# Reading a minibinder interface, mutation by mutation

The target is the protein STIP1 homolog from Pooideae, possibly a single domain of it.

Target sequence: TPLIAAIDAASRNCMVLLIEAGADRMGALTYAMENIHSEELVSSDFVNYIMEDVPANRFVPDEDEPESKRKVKAEGFKKLADCSFKQEDYLSAAKSYTVAIRFDPNNATLYSNRSLCRLRMGEGDKALLDANKCRKLRPDWPKACYRQGAALMLLKDYKGAREHFSDGLKLDPANTEMEDALRKAHDAMKDVSQPQGRATVRVLQGGVLDLVSSRVFIELFTF

Starting minibinder: MSKEEKKIELLEKIVVLAEIIVPMGEQLIYMKKNGDEDYDEIYKLYQEFKKELKEDLEELEKL

The predicted pose of the binder on its target:
Amino acid sequence: TPLIAAIDAASRNCMVLLIEAGADRMGALTYAMENIHSEELVSSDFVNYIMEDVPANRFVPDEDEPESKRKVKAEGFKKLADCSFKQEDYLSAAKSYTVAIRFDPNNATLYSNRSLCRLRMGEGDKALLDANKCRKLRPDWPKACYRQGAALMLLKDYKGAREHFSDGLKLDPANTEMEDALRKAHDAMKDVSQPQGRATVRVLQGGVLDLVSSRVFIELFTF
Amino acid sequence: MSKEEKKIELLEKIVVLAEIIVPMGEQLIYMKKNGDEDYDEIYKLYQEFKKELKEDLEELEKL
């Protein structure tokens, strides 16, 4: 039908117009759900056009739903996200963690996991927001400090990263991963102040070496 | 609320549900193929969302 053709072409304007004109909405949407014509990219185009924040706001769990049922749903979406994460599909993983967060918004683990997805996607500012929320929910959790530091490393705020890695070591002094991260943040500060081997960015900016920063960043994200 | 405002609100909800349900279905296929122990639990959740979507579509047709 015309509605199915619009879904196949990922044209949201056509889909809305056909639905308003009384097309067989059940048949067309069932077709889309069963045949999944759109790859993730096509489905993301629907999301981007309609909805990035507004549908998320409208998908609010029923306030009358018992907390235990909401937490079961949150755990289900966390498991779905973990599956996507194992496939290195960090965009899908982050989307599923976002749904889980809506069901269980005080679960620090979900923000920690979404922060890591966002780090893997190079989204340092969003990763930092998630890490900060994670730290607020569990202030004594060394992993929250680690996520904060890792996000700041990506943003090239090496002083800030060092402060958070140091906080994490105060919470867990035997944490060798945190020690390594602190050392890398320190080395990144040292390399930025010493003009070694980096012409391209330093010529444009008068000396800051992004290549060295990228190398440190890559090592952290392979963690 | 006006009939048109209800239609827009319901359509927005339907789009959000579809965005959730489509990736769940794709991951369920992967989980079944690989014998993931969480398959049955996630499949039950998937069916709950499909039921909600079906109900919303039926409500939209009445408007």

Every structure and outcome here comes from a model's predictions, and none has been measured in an experiment.

## Round 1

What happens when the binder's first helix receives P23L? The model finds the design more likely to bind, and it becomes the running best. The proline had no steady contact, whereas leucine lies against the target's S92, K95 and S96, and the pose shifts. Leucine probably helps by supplying packing surface and by suiting a helix better than proline does.

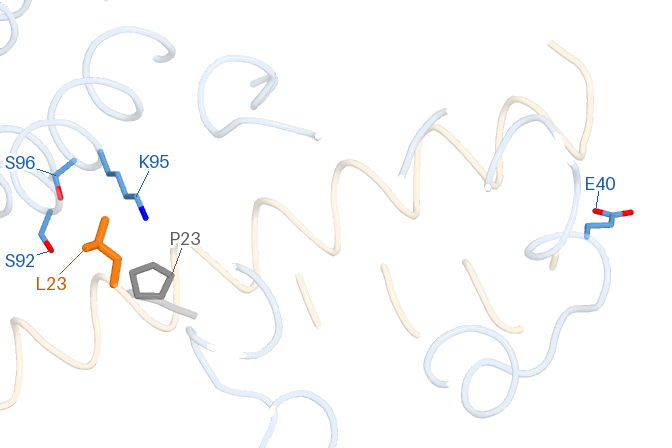
P23L near target E40, S92, K95 and S96, with the old side chain gray, the new one orange and the target's residues blue. These views use one predicted model apiece and draw its polar contacts as dashes; the text counts only contacts that most of the models share.

## Round 2

How does the running best respond to V15H/M31F? By the model it is less likely to bind, so both mutations are dropped. Binder H15 reaches target M51, V54 and A56, with a hydrogen bond to the V54 backbone, where valine had no steady partner. Binder F31 rests on target C83, which methionine only grazed. But the pose moves, parting binder I20 and L45 from target F59 and F77, respectively. Those losses may outweigh the gains.

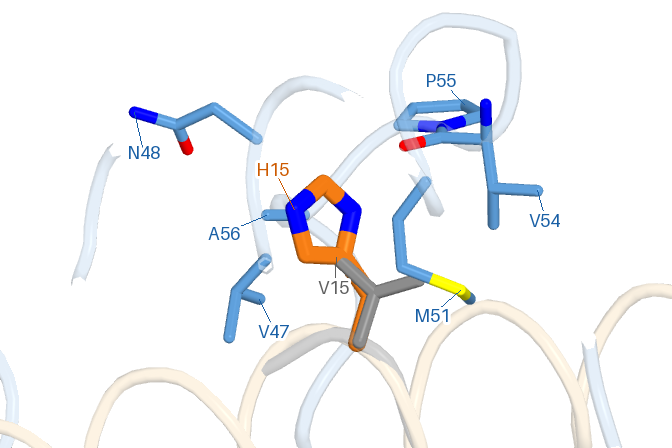
V15H with target M51, V54 and A56, the old binder laid onto the new pose.

## Round 3

What about E26G/Q27I? This pair is more likely to bind, according to the model, and is carried forward. Binder position 27 gives up hydrogen bonds to target S84 and Q87, and now packs against target L80 and C83, natural partners for isoleucine. Binder G26 brushes target V42, where glutamate had no steady contact. With two mutations and a shifted pose, neither can claim the credit.

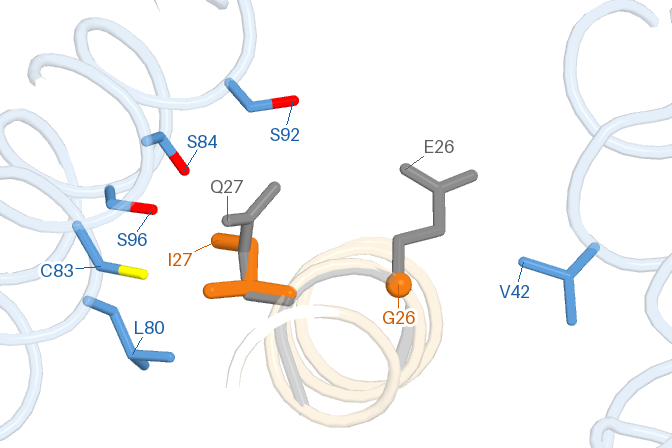
E26G/Q27I with target V42, L80, C83 and S84, the old binder laid onto the new pose.

## Round 4

Where does V16N/I20E take the binder? The model rates it far less likely to bind, and the running best stays. Binder V16 sat against target V54, R58 and F59, and binder I20 against target F59, F77 and V99. The variant cannot be placed with confidence, plausibly because two polar side chains now face a largely hydrophobic patch.

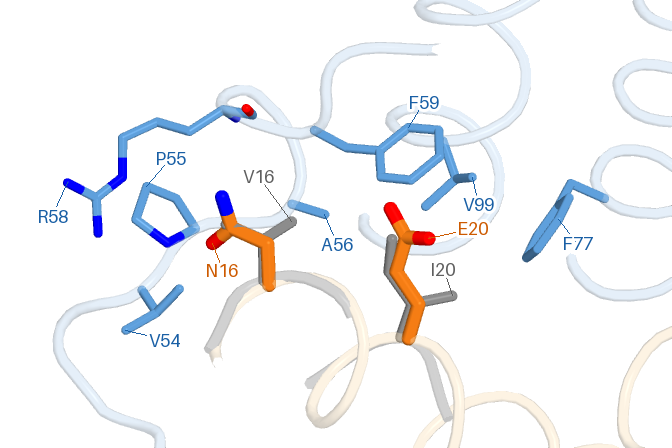
V16N/I20E laid onto the earlier pose, with target V54, R58, F59, F77 and V99.

## Round 5

And if the mutations are L23E/F49I? Binding becomes far less likely in the model, which finds no reliable pose, and the pair is discarded. Binder L23 covered target S92, K95 and S96, while F49, on the binder's second helix, met target F59, F77 and F103. Glutamate might seem a partner for the lysine, but it sacrifices nonpolar surface, and isoleucine may fill the aromatic cluster poorly. Either could be responsible.

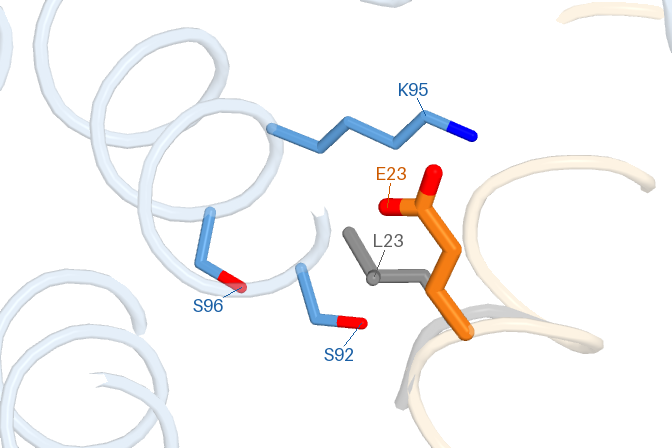
L23E laid onto the earlier pose, with target S92, K95 and S96.

## Round 6

What comes of I27Q/I42L, which returns binder position 27 to its starting residue? The design is more likely to bind, by the model, and takes over as the running best, also carrying L23 and G26. Glutamine exchanges isoleucine's contact with target C83 for hydrogen bonds to target S84, S96 and the backbone of L80, while still packing against L80. Binder L42 keeps its predecessor's partners, target G76 and L80. The hydrogen bonds are a tempting explanation, but leucine's shape or its preference for helices could matter too.

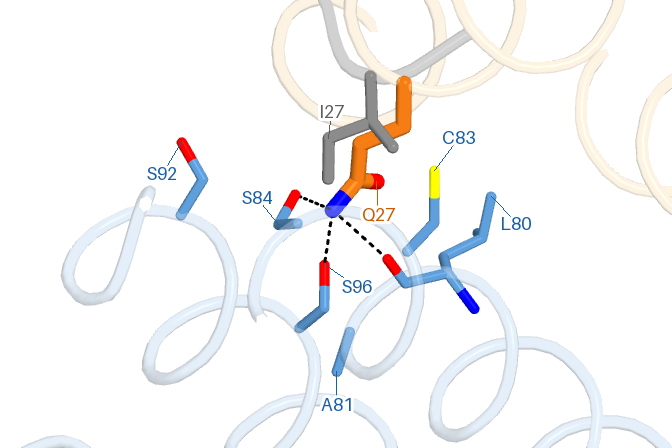
I27Q with target L80, C83, S84 and S96.

## Round 7

What does I20E do alone? It leaves the binder far less likely to bind in the model and is rejected. Glutamate still touches target F77 and V99, adds F103, and even forms a salt bridge with target R102. However, it loses target F59, and in the shifted pose binder E12 and V16 both leave target R58. A new salt bridge apparently cannot pay for putting a charge among hydrophobic residues.

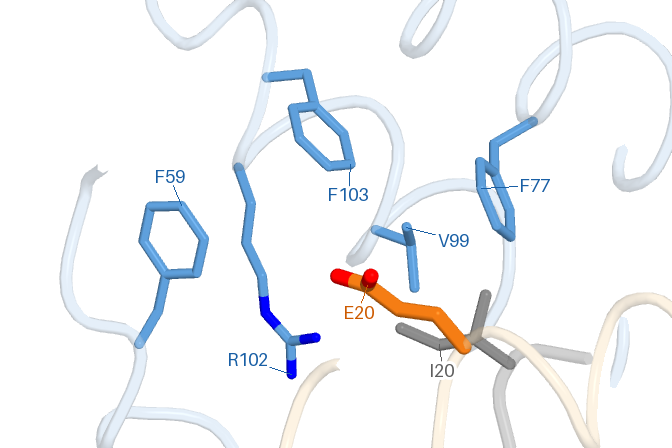
I20E with target F59, F77, V99, R102 and F103.

## Round 8

How does V16N/A18I fare? The model judges it far less likely to bind, and it goes no further. Binder N16 keeps target F59 but loses R58. Binder I18 finds target L29, M33 and M51, where alanine had no steady contact. The pose shifts, and binder Q27 swaps its hydrogen bonds to target L80 and S96 for one to Q87. The added hydrophobic contacts seem not to make up for the disturbance.

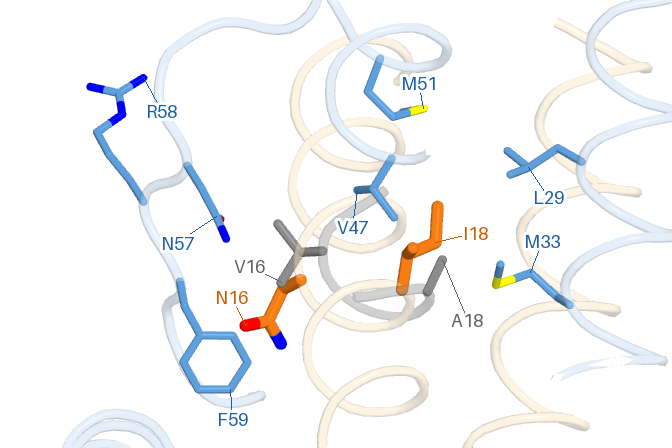
V16N/A18I with target L29, M33, M51, R58 and F59.

## Round 9

What does V16N do by itself? This variant is far less likely to bind, by the model, so valine stays. Asparagine touches the same target residues, R58 and F59, yet contacts vanish elsewhere: binder Y30 with target C83, binder L45 with target F77, and binder F49 with target F59. A polar amide probably seats poorly on the F59 ring, loosening the wider fit. Having the same neighbors does not mean suiting them equally.

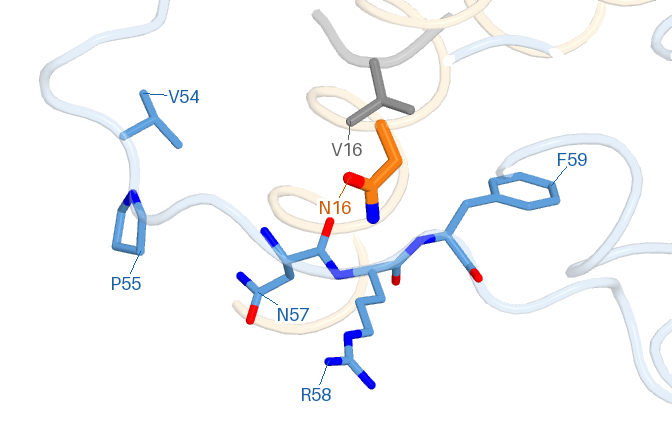
V16N with target R58 and F59.

## Round 10

What follows from I20E/M24L? The model makes binding far less likely and offers no trustworthy pose, so the running best is unchanged. Binder I20 and M24 shared target F77, with M24 also reaching target L80. Since I20E was very costly alone, this round says little about leucine at 24.

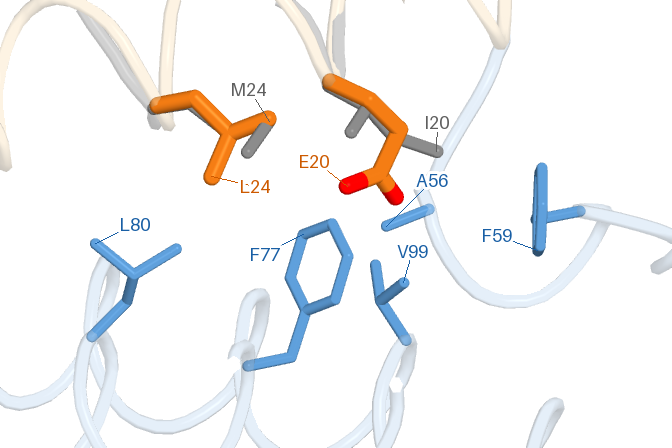
I20E/M24L laid onto the earlier pose, with target F59, F77, L80 and V99.

## Round 11

Now consider E9K/V16N: what changes? The design is far less likely to bind, the model says, and is set aside. Binder position 9 has no steady target contact with either charge. Binder N16 keeps target F59 but not R58, the pose moves, and binder L45 loses target F77. Asparagine is the likely cause, given its effect alone.

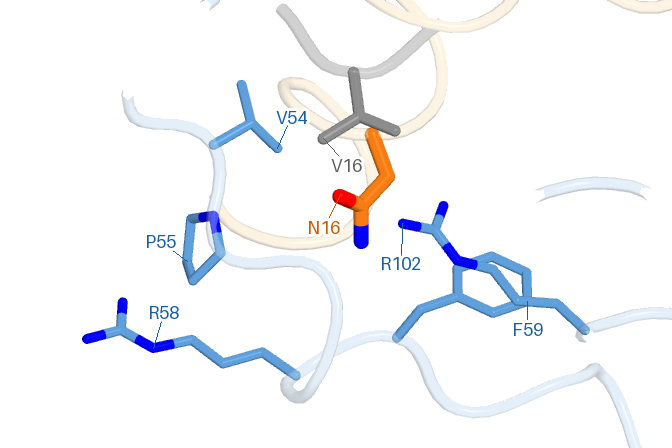
V16N with target V54, P55, R58 and F59.

## Round 12

What is the effect of V22S/M24L? By the model, the result is far less likely to bind, and neither mutation is kept. Binder S22 picks up target V47, where valine had no steady contact, and binder L24 retains methionine's partners, target F77 and L80. Yet the pose shifts and binder L23 loses target S92 and S96. Branched leucine may fit less well than flexible methionine, though the serine cannot be ruled out.

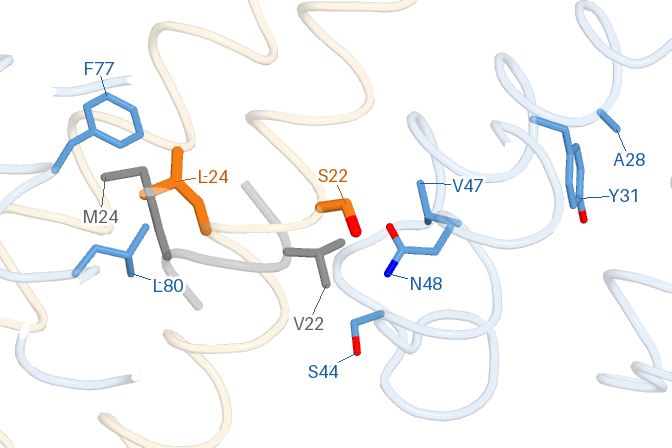
V22S/M24L with target V47, F77 and L80.

## Round 13

How about V15A/D36H? The model considers this binder less likely to bind than the running best, which stands. Binder A15 touches target V54, as valine does in the running best. H36, in the binder's loop, only skims target C83, where aspartate had no steady contact. Binder V16 loses target R58, perhaps because its smaller neighbor gives less support, but the contacts do not settle the cause.

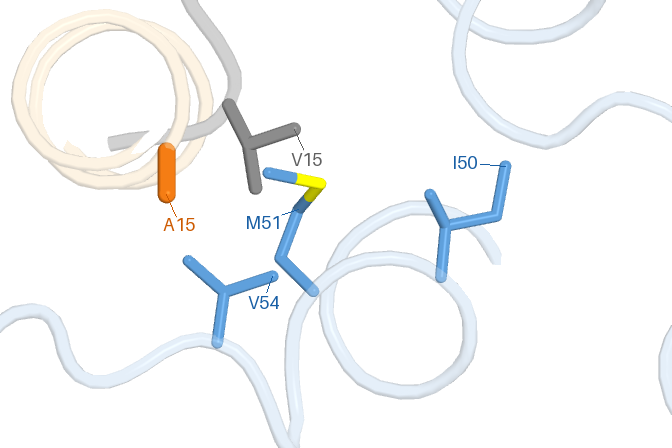
V15A with target I50, M51 and V54.

## Round 14

What does the model make of L11V/I20S? It finds the variant far less likely to bind, and the pair is abandoned. Binder position 11 has no steady contact before or after. Binder S20 holds only target F77, giving up F59 and V99, and the pose shifts. Serine is uncharged, so this suggests that position 20 needs hydrophobic bulk as well as the absence of charge.

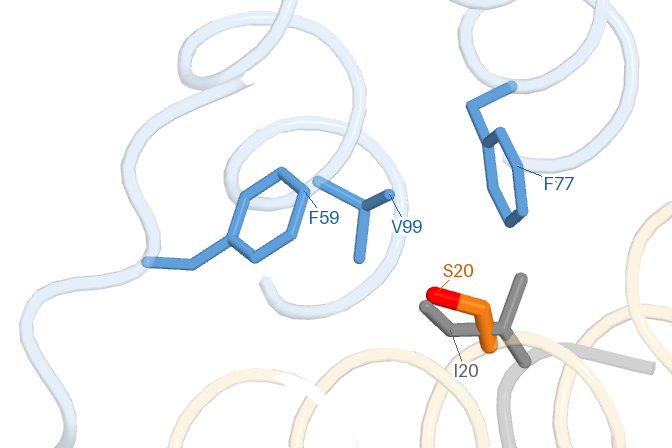
I20S with target F59, F77 and V99.

## Round 15

Where does A18I/Q27I leave the design? It is about as likely to bind as before, by the model, and the running best is retained. Binder I27 trades glutamine's hydrogen bonds for packing against target C83 and keeps target L80. Binder I18 gains target L29, and binder Y30 forms a hydrogen bond to target Q87. Position 27 appears to accept either chemistry, although these gains could mask a loss.

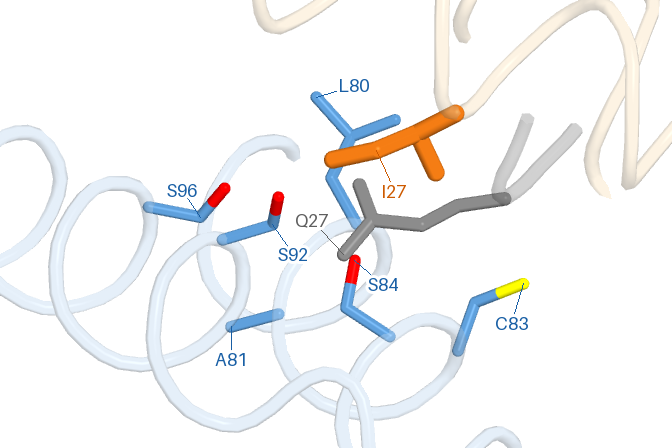
Q27I with target L80, C83, S84 and S96.

## Round 16

What does I29L/Y30F bring? The modelled likelihood of binding is essentially unchanged, and the mutations are not adopted. Binder F30 lies against target C83 and Q87 just as tyrosine did, suggesting that the ring matters more than the hydroxyl. Binder position 29 goes from no steady contact to a glancing one with target S43.

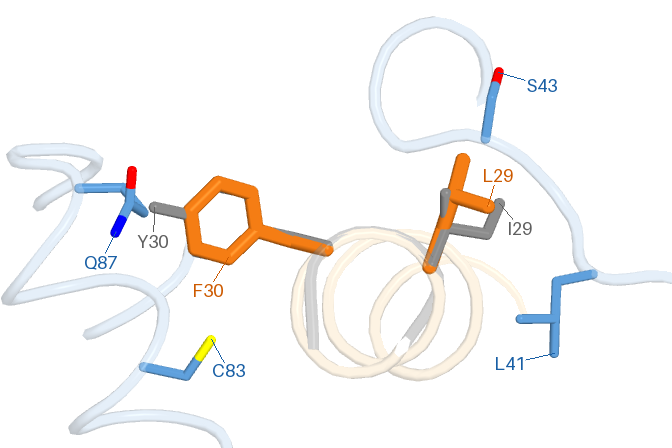
I29L/Y30F with target S43, C83 and Q87, the old binder laid onto the new pose.

## Round 17

What happens with V16Q/D38G? The binder becomes far less likely to bind in the model, with no dependable pose, and the running best holds. The mutations remove valine from target R58 and F59, and take away binder D38's salt bridge with target K79. Glutamine may share asparagine's problem at 16, while glycine may also destabilize the second helix. Their effects cannot be separated here.

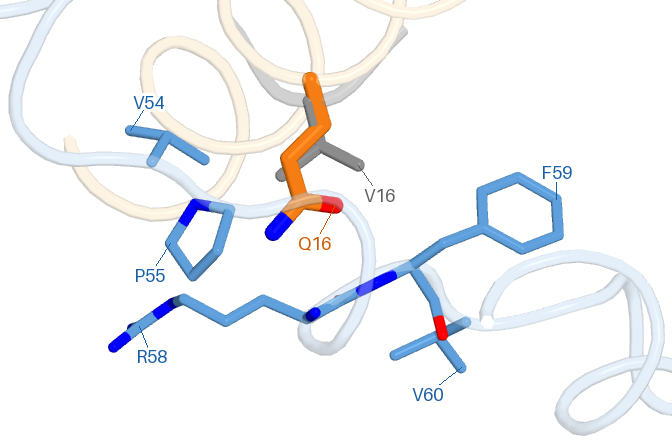
V16Q laid onto the earlier pose, with target V54, R58 and F59.

## Round 18

How does V22M/L60N compare? It is less likely to bind, by the model, and is not kept. Binder M22 reaches target M33, I36, V42 and V47, where valine had no steady partner, while binder position 60 has none in either form. The pose shifts, costing binder Q27 its hydrogen bonds to target L80 and S96. Methionine may draw the helix off its seat, or losing leucine may weaken the binder's own fold.

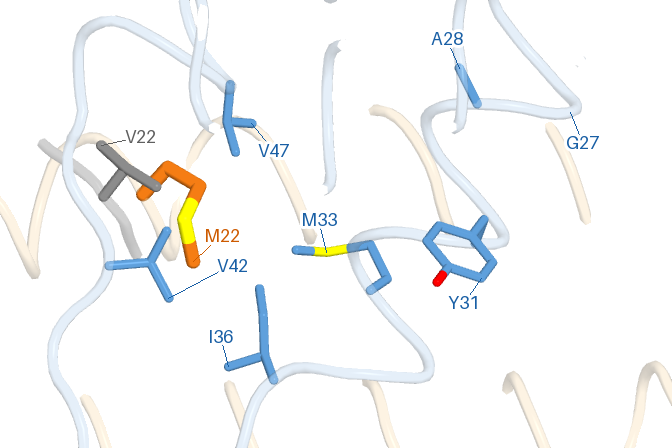
V22M with target M33, I36, V42 and V47.

## What this target wants from a binder

The best design overall comes from round 6 and differs from the start by P23L/E26G/I42L. By the model it is far more likely to bind than the starting design, and its interface is predicted with confidence.

Final sequence: MSKEEKKIELLEKIVVLAEIIVLMGGQLIYMKKNGDEDYDELYKLYQEFKKELKEDLEELEKL

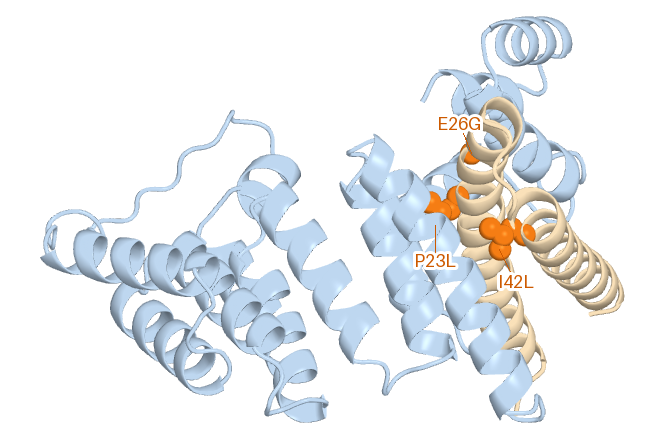
The final complex, with the target pale blue, the binder pale orange and the side chains that differ from the start as orange spheres.

The predictions favor a hydrophobic center, with binder V16, I20, M24, L42, L45 and F49 covering the surface around target F59, F77, L80, V99 and F103. The evidence is clearest at binder positions 16 and 20, where every polar replacement came with a large predicted loss, and at 23, where leucine alone improves on proline against target S92, K95 and S96. Methionine at 24 and phenylalanine at 49 look worth keeping, though they were only changed in pairs.

Toward the edge, the model accepts glutamine or isoleucine at binder position 27, and either tyrosine or phenylalanine at 30. Acidic binder residues line the rim, with E12 pairing with target R58, E19 with target K95, D38 and E41 with target K79, and E48 with target K73, although none was tested alone.

The predictions argue against charged or polar side chains in the center, even when they offer a salt bridge, and against adding peripheral contacts at the expense of the central packing.